Designing a minibinder against an Enterococcus glyoxalase family protein

Target, a glyoxalase family protein from Enterococcus: MNHIEIYVANLANTVQFYHWLLVCNLEFELDTHWVNGVTFRQGDCYLVFVEVAKEKQSMGYNRTHIGLNHLAFWATSRLKVDQIHDQLTIMNPTTLLYDQLYPFAGGQNQYAVYFEDPDRIKLEVVAV

Starting binder: GNKRAIPLNMTEGDFKEIMSKIDIEKLKKMTKREARMTVFRIFYEVLKKNGRLKGPMAFDSVLNALKKYLSKEEYEEYLRLTTQ

Predicted starting complex, target first:
């Protein structure tokens, strides 16, 4: 995988959220940041987020429609998954998904936390 | 440790307020996860109340703040109680 590009409603909110998630917790780097977008990189793979004009935002994102259901990221350890879950529980508990099944919502062989980003894109952070 | 964690926008007065709310003897009786959540919650609640937060706070930013303001011995005790 070389990259994924995602359109978002508010770049400032997206940058704050993904800097916390990807840079502070998952060993990504902030690669570039320009007026309408940001790139986060881990090795040879990168994510691009671009703010779209307001007139293009009326349809929004819906993970149950044809398209992207969620993104999944590797954590370096189960401790890191727990730390992310702890941070979300304290700061943003309503963004957590399937929390009654934590840490095995994806199955007994997957240690994972599921949550939403600012645009309600579903995310998963998983360790072995 | 984590050099990529965002430095907390806090004053020495904020740090003193936070530390006044932490009972280290109670932390020693908790699991590491409970102690980590307790320390994180106190930092978050004080900094939010005092208008210091603009976005999500990372636990590694909390560890970096403890390292900045505490002696090496005190910091290593918190690291043992919450992480190691």
């Amino acid at each position: 995988m070389n990259h994924i590009e995602i359109y978002v409603a508010n770049l400032a909110n997206t940058v704050q959220f993904y800097h916390w998630l990807l840079v502070c917790n998952l060993e990504f780097e902030l690669d570039t940041h320009w007026v309408n977008g940001v790139t986060f990189r881990q090795g040879d793979c990168y994510l691009v987020f671009v703010e779209v004009a307001k007139e293009k935002q009326s349809m929004g994102y819906n993970r149950t429609h044809i398209g992207l259901n969620h993104l999944a990221f590797w954590a370096t350890s189960r401790l890191k998954v727990d730390q992310i879950h702890d941070q979300l529980t304290i700061m943003n508990p309503t963004t957590l998904l399937y929390d009654q099944l934590y840490p095995f919502a994806g199955g007994q062989n997957q240690y994972a936390v599921y949550f939403e980003d600012p645009d309600r894109i579903k995310l998963e952070v998983v360790a072995v | 440790g984590n050099k990529r964690a965002i430095p907390l926008n806090m004053t020495e007065g904020d740090f003193k307020e936070i530390m006044s709310k932490i009972d280290i003897e109670k932390l020693k009786k908790m699991t590491k996860r409970e102690a980590r959540m307790t320390v994180f919650r106190i930092f978050y609640e004080v900094l939010k109340k005092n208008g210091r937060l603009k976005g999500p706070m990372a636990f590694d930013s909390v560890l970096n703040a403890l390292k900045k303001y505490l002696s090496k011995e005190e910091y290593e005790e918190y690291l043992r109680l919450t992480t190691q």

Every structure and outcome here is a computed prediction, and none has been tested by experiment.

1. Would the binder edits Ile6 to Gln, Pro56 to Leu, Ala58 to Ser and Thr83 to Val hurt binding? Ile6 rests on target His19 and Cys24, Pro56 on target Gln16, Trp20 and Met91, and Ala58 on target Cys24, while Thr83 grazes target Leu79 and Gln83. Result: No, they are predicted to help, and this design becomes the incumbent. Leu56 lies against target Phe17, Trp20 and Met91, the other new residues make only glancing contact, and binder Phe59 leaves target Gln87. Leucine plausibly suits that hydrophobic patch, though its effect is not isolated.

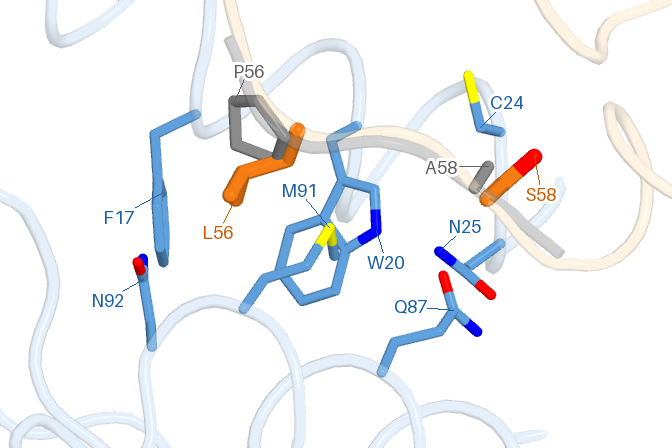
Pro56 to Leu and Ala58 to Ser near target Phe17, Trp20, Cys24 and Met91, with old side chains gray, new ones orange and target residues blue. Each close-up shows one of several predicted models, with close polar atoms joined by dashes; a bond that most other predictions lack is treated as absent in the text.

2. What is the expected outcome of Met37 to Lys and Ser61 to Gln? Both are helix positions: Met37 touches target Asp86, Thr89 and Ile90, while Ser61 has no lasting partner. Result: Probably improved binding, so both edits join the incumbent. Lys37 stays against target Asp86 and Ile90, and binder Gln61, Ala5 and Ser58 settle on target Cys24, with Ser58 hydrogen bonding to its backbone. Positive charge near an aspartate may help, as may the closer fit around the cysteine.

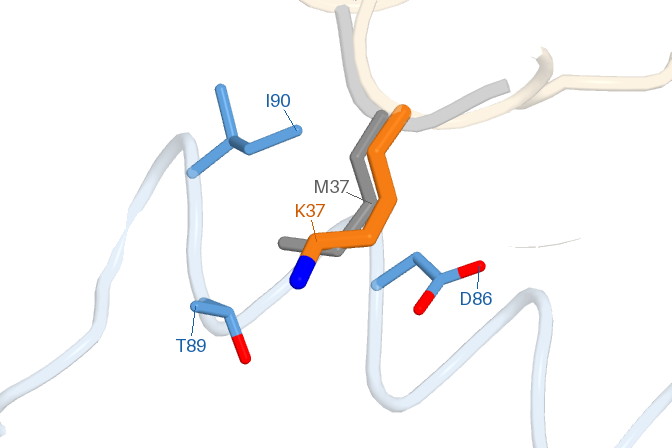
Met37 to Lys beside target Asp86, Thr89 and Ile90.

3. Does combining Arg4 to Met, Arg36 to His, Phe40 to Tyr and Leu56 to Glu improve binding? Arg4 and Arg36 form salt bridges with target Glu29 and Asp86 respectively, Phe40 covers target Gln87, Ile90 and Met91, and Leu56 occupies the hydrophobic patch. Result: No, predicted binding is worse. Those bridges vanish, although binder Lys37 gains one to target Asp86, and Tyr40 loses target Met91. Glu56 hydrogen bonds to the backbone of target Phe17, but its charge probably sits poorly among nonpolar neighbors.

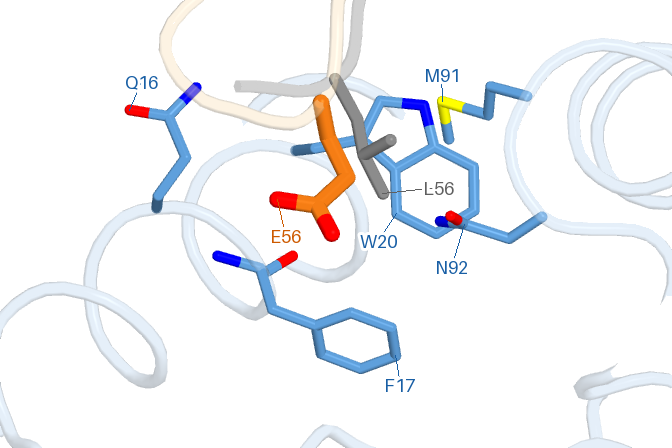
Leu56 to Glu among target Phe17, Trp20 and Met91.

4. Were the binder to carry Lys54 to Gln and Gln61 to Asp, how would it fare? The Lys54 backbone hydrogen bonds to target Gln16, and Gln61 leans on target Cys24. Result: Likely worse than the incumbent, by prediction. Gln54 keeps the backbone bond, but Asp61 scarcely reaches the cysteine, and binder Asn2 loses its hydrogen bonds to the backbone of target Val23 and Cys24. The shorter, charged aspartate may loosen this region.

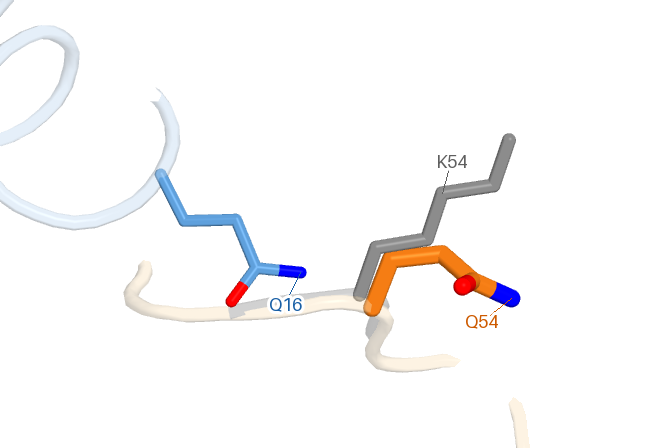
Lys54 to Gln beside target Gln16.

5. Any binding penalty from Arg36 to Gln and Leu56 to Glu? Arg36 touches target Gln83 and pairs with target Asp86, while Leu56 meets target Phe17, Trp20 and Met91. Result: Yes, a large predicted penalty. Gln36 keeps the packing without the salt bridge, which binder Lys37 takes up. Glu56 stays in the patch and hydrogen bonds to target Gln16 and Asn92. These gains apparently cannot repay removing the arginine and placing an acid on a hydrophobic surface.

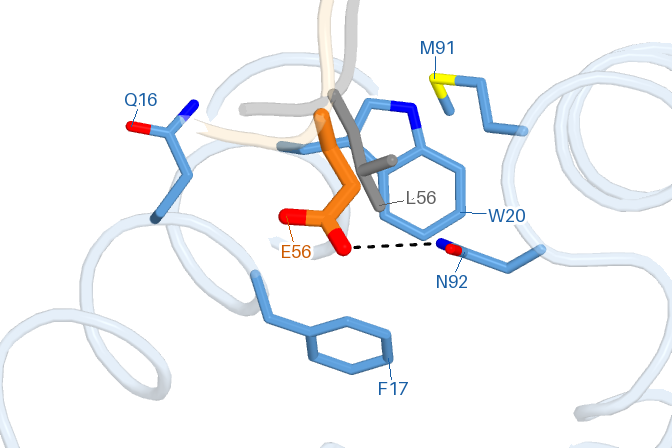
Leu56 to Glu with target Gln16, Phe17, Trp20, Met91 and Asn92.

6. Would Arg33 to Tyr and Arg36 to Met hurt how the binder sticks? Arg33 forms salt bridges with target Asp82 and Asp86 and a hydrogen bond with target His85. Arg36, a helical turn away, shares target Asp86. Result: Yes, they are predicted to hurt badly. Tyr33 hydrogen bonds to target Asp86 and the nearby backbone, and Met36 finds no stable contact. Neutral side chains seem poor substitutes opposite this acidic stretch of helix.

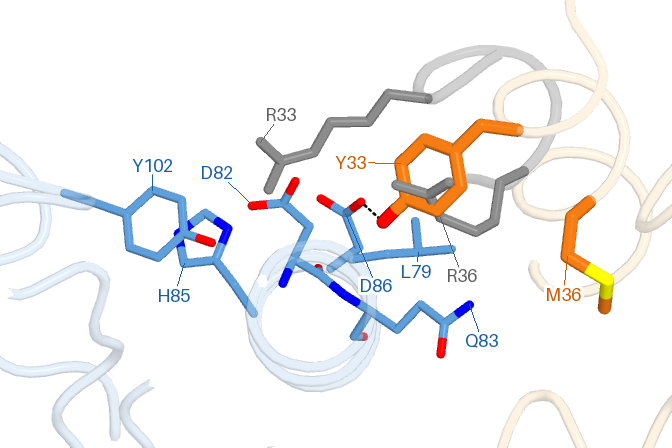
Arg33 to Tyr and Arg36 to Met facing target Asp82, Gln83, His85 and Asp86.

7. What should we expect from Gln6 to Glu, Arg41 to Tyr, Leu56 to Asn and Asp60 to Glu? Gln6 touches target His19, Arg41 target Ile90, and Leu56 the hydrophobic patch, while Asp60 pairs with target Lys80. Result: Greatly diminished predicted binding. Tyr41 keeps its partner and Glu6 nearly lets go. Asn56 trades target Phe17 for a hydrogen bond to target Asn92, and Glu60 loses the salt bridge despite keeping its charge. Both reduced hydrophobic cover and altered reach could matter.

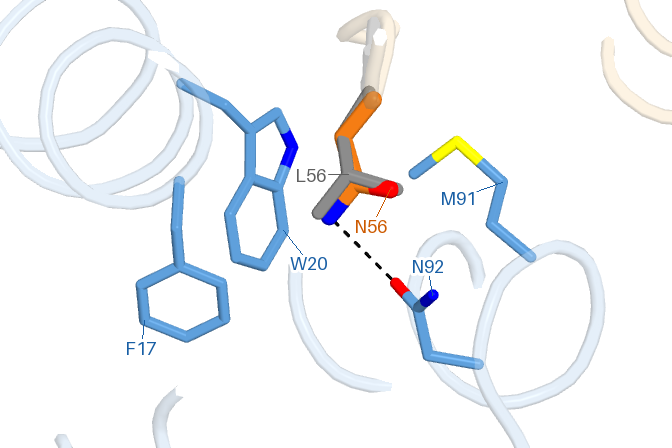
Leu56 to Asn near target Phe17, Trp20, Met91 and Asn92.

8. Do Gln6 to Leu and Tyr44 to His improve binding? Gln6 lies against target His19, and Tyr44 spans target Ile90 and Met91. Result: No, they make modelled binding worse. Leu6 retains its contact, whereas His44 reaches only the methionine. A smaller, more polar ring may cover this nonpolar surface less well, though either edit could be responsible.

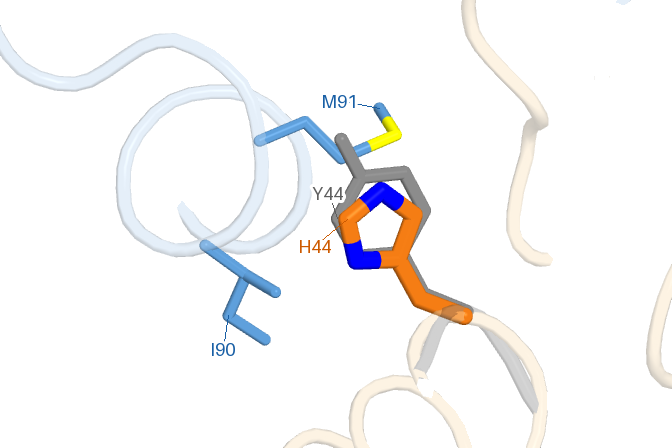
Tyr44 to His beside target Ile90 and Met91.

9. How would a binder carrying Asn2 to Gly, Ala5 to Gly, Lys37 to Tyr and Arg41 to Met fare? Asn2 bonds to the backbone of target Val23 and Cys24, and Ala5 touches that cysteine. Lys37 meets target Asp86 and, like Arg41, target Ile90. Result: It is expected to bind worse than the incumbent. The binder docks differently, with Tyr37 on target Val15, His19 and Leu30, Met41 on target Leu30 and His33, and neither glycine engaged. A floppier loop and a less positive helix may both disfavor the earlier arrangement.

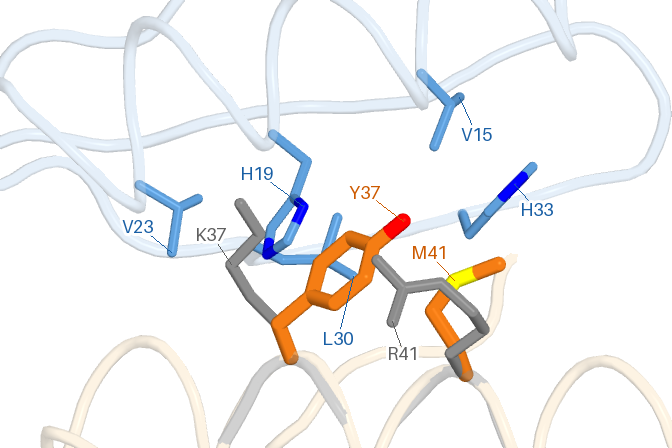
Lys37 to Tyr and Arg41 to Met near target Val15, His19, Leu30 and His33, with the incumbent overlaid on the variant's pose.

10. Is there a penalty for Arg33 to Gln and Phe40 to Ala? Arg33 engages target Asp82, His85 and Asp86, and Phe40 rests on target Gln87, Ile90 and Met91. Result: Yes, the predicted penalty is severe. The binder cannot be placed reliably, so its new contacts are unknown. Removing a charge and a large ring together presumably leaves this helix with too little grip.

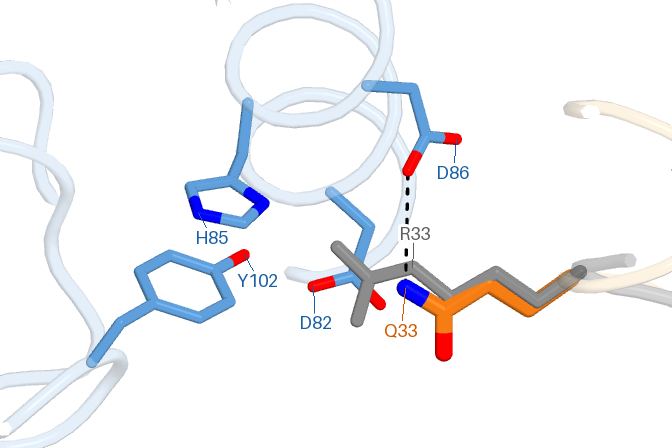
Arg33 to Gln with target Asp82, His85 and Asp86.

11. Would Arg33 to Ala, Lys37 to Tyr, Arg41 to Lys and Tyr44 to His hurt binding? The old residues line one helix face, running from target Asp82 and Asp86 to target Ile90 and Met91. Result: Yes, they are expected to hurt greatly. No trustworthy arrangement emerges. Lost positive charge opposite the aspartates is a reasonable suspect, but the edits cannot be separated.

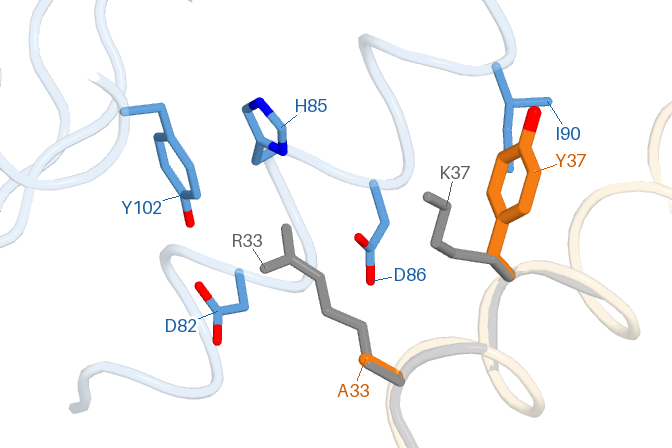
Lys37 to Tyr and Arg33 to Ala, overlaid on the incumbent's pose, near target Asp82, Asp86 and Ile90.

12. What is the expected outcome of Arg33 to Lys and Lys54 to Gln? Arg33 holds target Asp82, His85 and Asp86, and the Lys54 backbone bonds to target Gln16. Result: Probably unchanged binding, and the incumbent stays. Lys33 keeps only the salt bridge to target Asp86, while Gln54 preserves the backbone bond. Positive charge at 33 may matter more than arginine's full network. The apparent tolerance of Gln54 also points to Asp61 as the trouble in round 4.

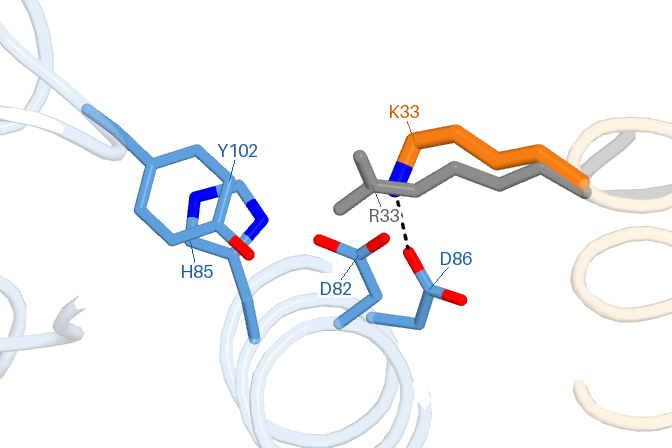
Arg33 to Lys facing target Asp82, His85 and Asp86.

13. Do Arg4 to Tyr and Gln61 to Leu improve binding? Arg4 lies along target Glu27 and pairs with target Glu29, and Gln61 touches target Cys24. Result: No, computed binding is worse. Tyr4 replaces the salt bridge with a hydrogen bond, Leu61 only brushes the cysteine, and binder Asn2 and Ser58 lose their bonds to its backbone. Either the missing charge or the disturbed hydrogen bonding could explain the decline.

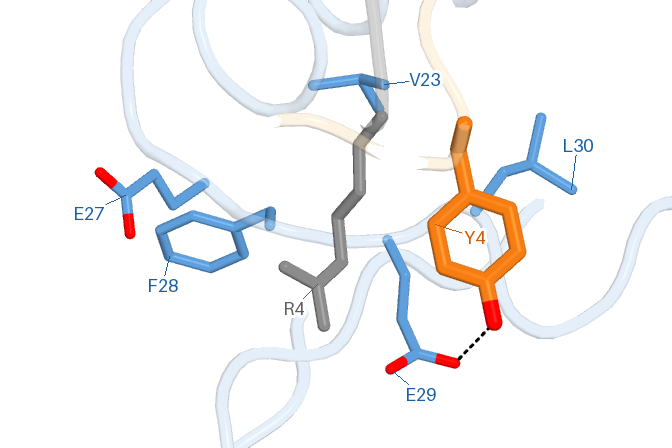
Arg4 to Tyr near target Glu27 and Glu29.

14. Were the binder to carry Arg4 to Glu, Phe40 to Ile, Lys54 to Ala and Ser58 to Asp, how would it compare? Arg4 pairs with target Glu29, and Phe40 covers target Gln87, Ile90 and Met91. Lys54 and Ser58 hydrogen bond to target Gln16 and Cys24 respectively. Result: Far worse than the incumbent in predicted binding. Glu4 disengages, Ile40 hardly reaches the target and Asp58 loses the hydrogen bond, while Ala54 keeps its own. Charge repulsion and poorer packing probably contribute.

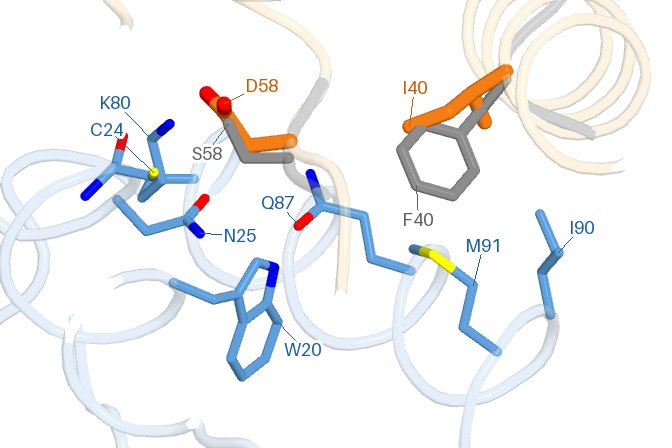
Ser58 to Asp and Phe40 to Ile with target Cys24, Gln87, Ile90 and Met91.

15. Any penalty from Arg33 to Tyr and Met57 to Gln? Arg33 bridges target Asp82 and Asp86, and the Met57 backbone hydrogen bonds to target Trp20. Result: Yes, a heavy one is predicted. The binder's placement is too uncertain for contacts to explain it, though the outcome echoes round 6, which also puts tyrosine at 33.

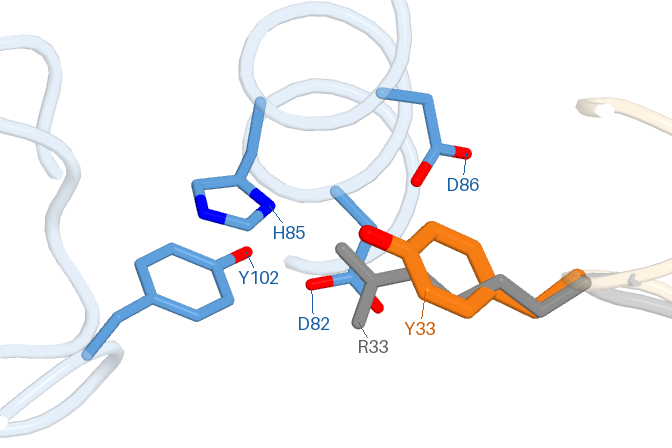
Arg33 to Tyr, overlaid on the incumbent's pose, beside target Asp82, His85 and Asp86.

16. Would Arg33 to Tyr and Tyr44 to Trp weaken binding? Arg33 pairs with the same target aspartates, and Tyr44 sits on target Ile90 and Met91. Result: Yes, the predicted loss is large. Trp44 keeps those contacts, while Tyr33 merely rests against target Asp86. The lost salt bridges are the likelier cause, since every variant so far with a neutral residue at 33 fares far worse, though always alongside other edits.

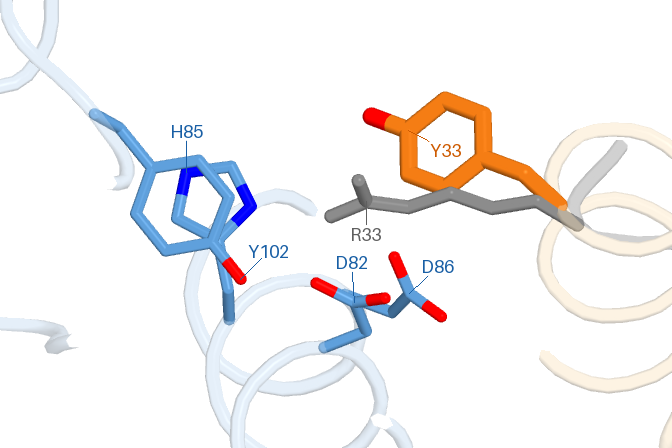
Arg33 to Tyr with target Asp82, His85 and Asp86.

17. What outcome should we expect from Tyr44 to Gln, Leu56 to Asp, Asp60 to Glu and Gln61 to Glu? Tyr44 and Leu56 cover the hydrophobic surface around target Met91, Asp60 pairs with target Lys80, and Gln61 touches target Cys24. Result: Sharply diminished binding is predicted. There is no dependable complex to inspect, but offering polar and acidic groups to a nonpolar surface is a plausible cause.

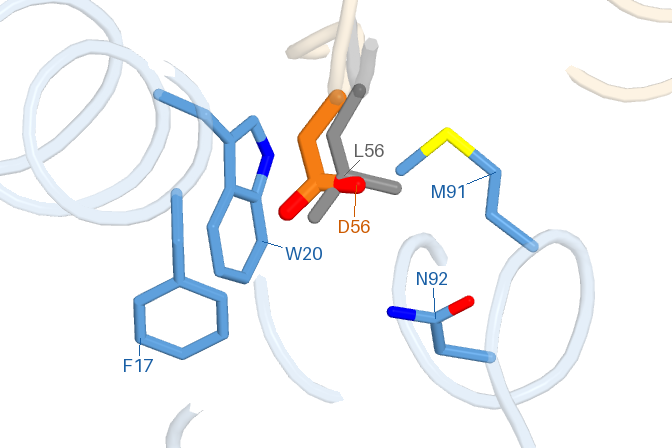
Leu56 to Asp, overlaid on the incumbent's pose, among target Phe17, Trp20 and Met91.

18. Do Arg4 to Lys and Phe43 to Trp improve binding? Arg4 touches target Glu27 and pairs with target Glu29, while Phe43 has no regular contact with the target. Result: Yes, predicted binding improves, and both edits are kept. Lys4 preserves arginine's contacts and adds a hydrogen bond to the backbone of target Glu27. Trp43 remains off the interface, and binder Tyr44 loses target Ile90. The new bond may help, but so might an effect of tryptophan within the binder.

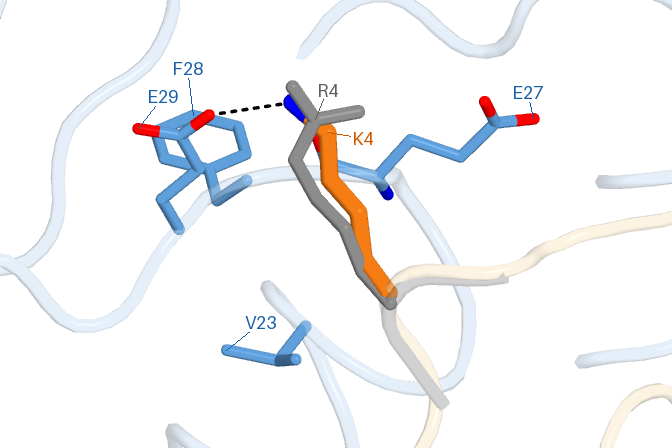
Arg4 to Lys near target Glu27 and Glu29.

The best design combines the edits of rounds 1, 2 and 18. Its interface is modelled with confidence, and it is predicted to bind far better than the start.

Final binder: GNKKAQPLNMTEGDFKEIMSKIDIEKLKKMTKREARKTVFRIWYEVLKKNGRLKGLMSFDQVLNALKKYLSKEEYEEYLRLTVQ

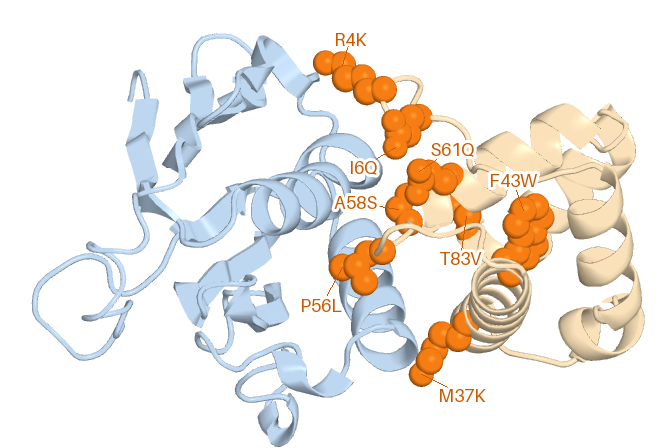
The final complex, with the target pale blue, the binder pale orange and side chains that differ from the start as orange spheres.

What, then, does this target want? Along the binder's main contact helix, the predictions favor positive charge at 33 and 36, opposite the acidic stretch of target Asp82 and Asp86. Arginine serves at both, lysine appears acceptable at 33, and Lys37 sits well alongside. Farther along, they favor the aromatic rings of Phe40 and Tyr44 over the surface around target Ile90 and Met91. In the following loop, hydrophobic Leu56 suits target Phe17, Trp20 and Met91.

Around that core, the predictions favor a positive residue at binder position 4, lysine in the best design, for target Glu27 and Glu29, and Asp60 for target Lys80. Binder Asn2, Ala5, Ser58 and Gln61 gather around target Cys24, while position 54 bonds through its backbone and seems tolerant. Since the edits always come in groups, each preference is an inference. With that caution, the predictions argue against neutral residues at 33 or 36, loss of positive charge at 4, smaller side chains at 40 or 44, polar or acidic ones at 56, a longer acid at 60, and new acids beside target Cys24.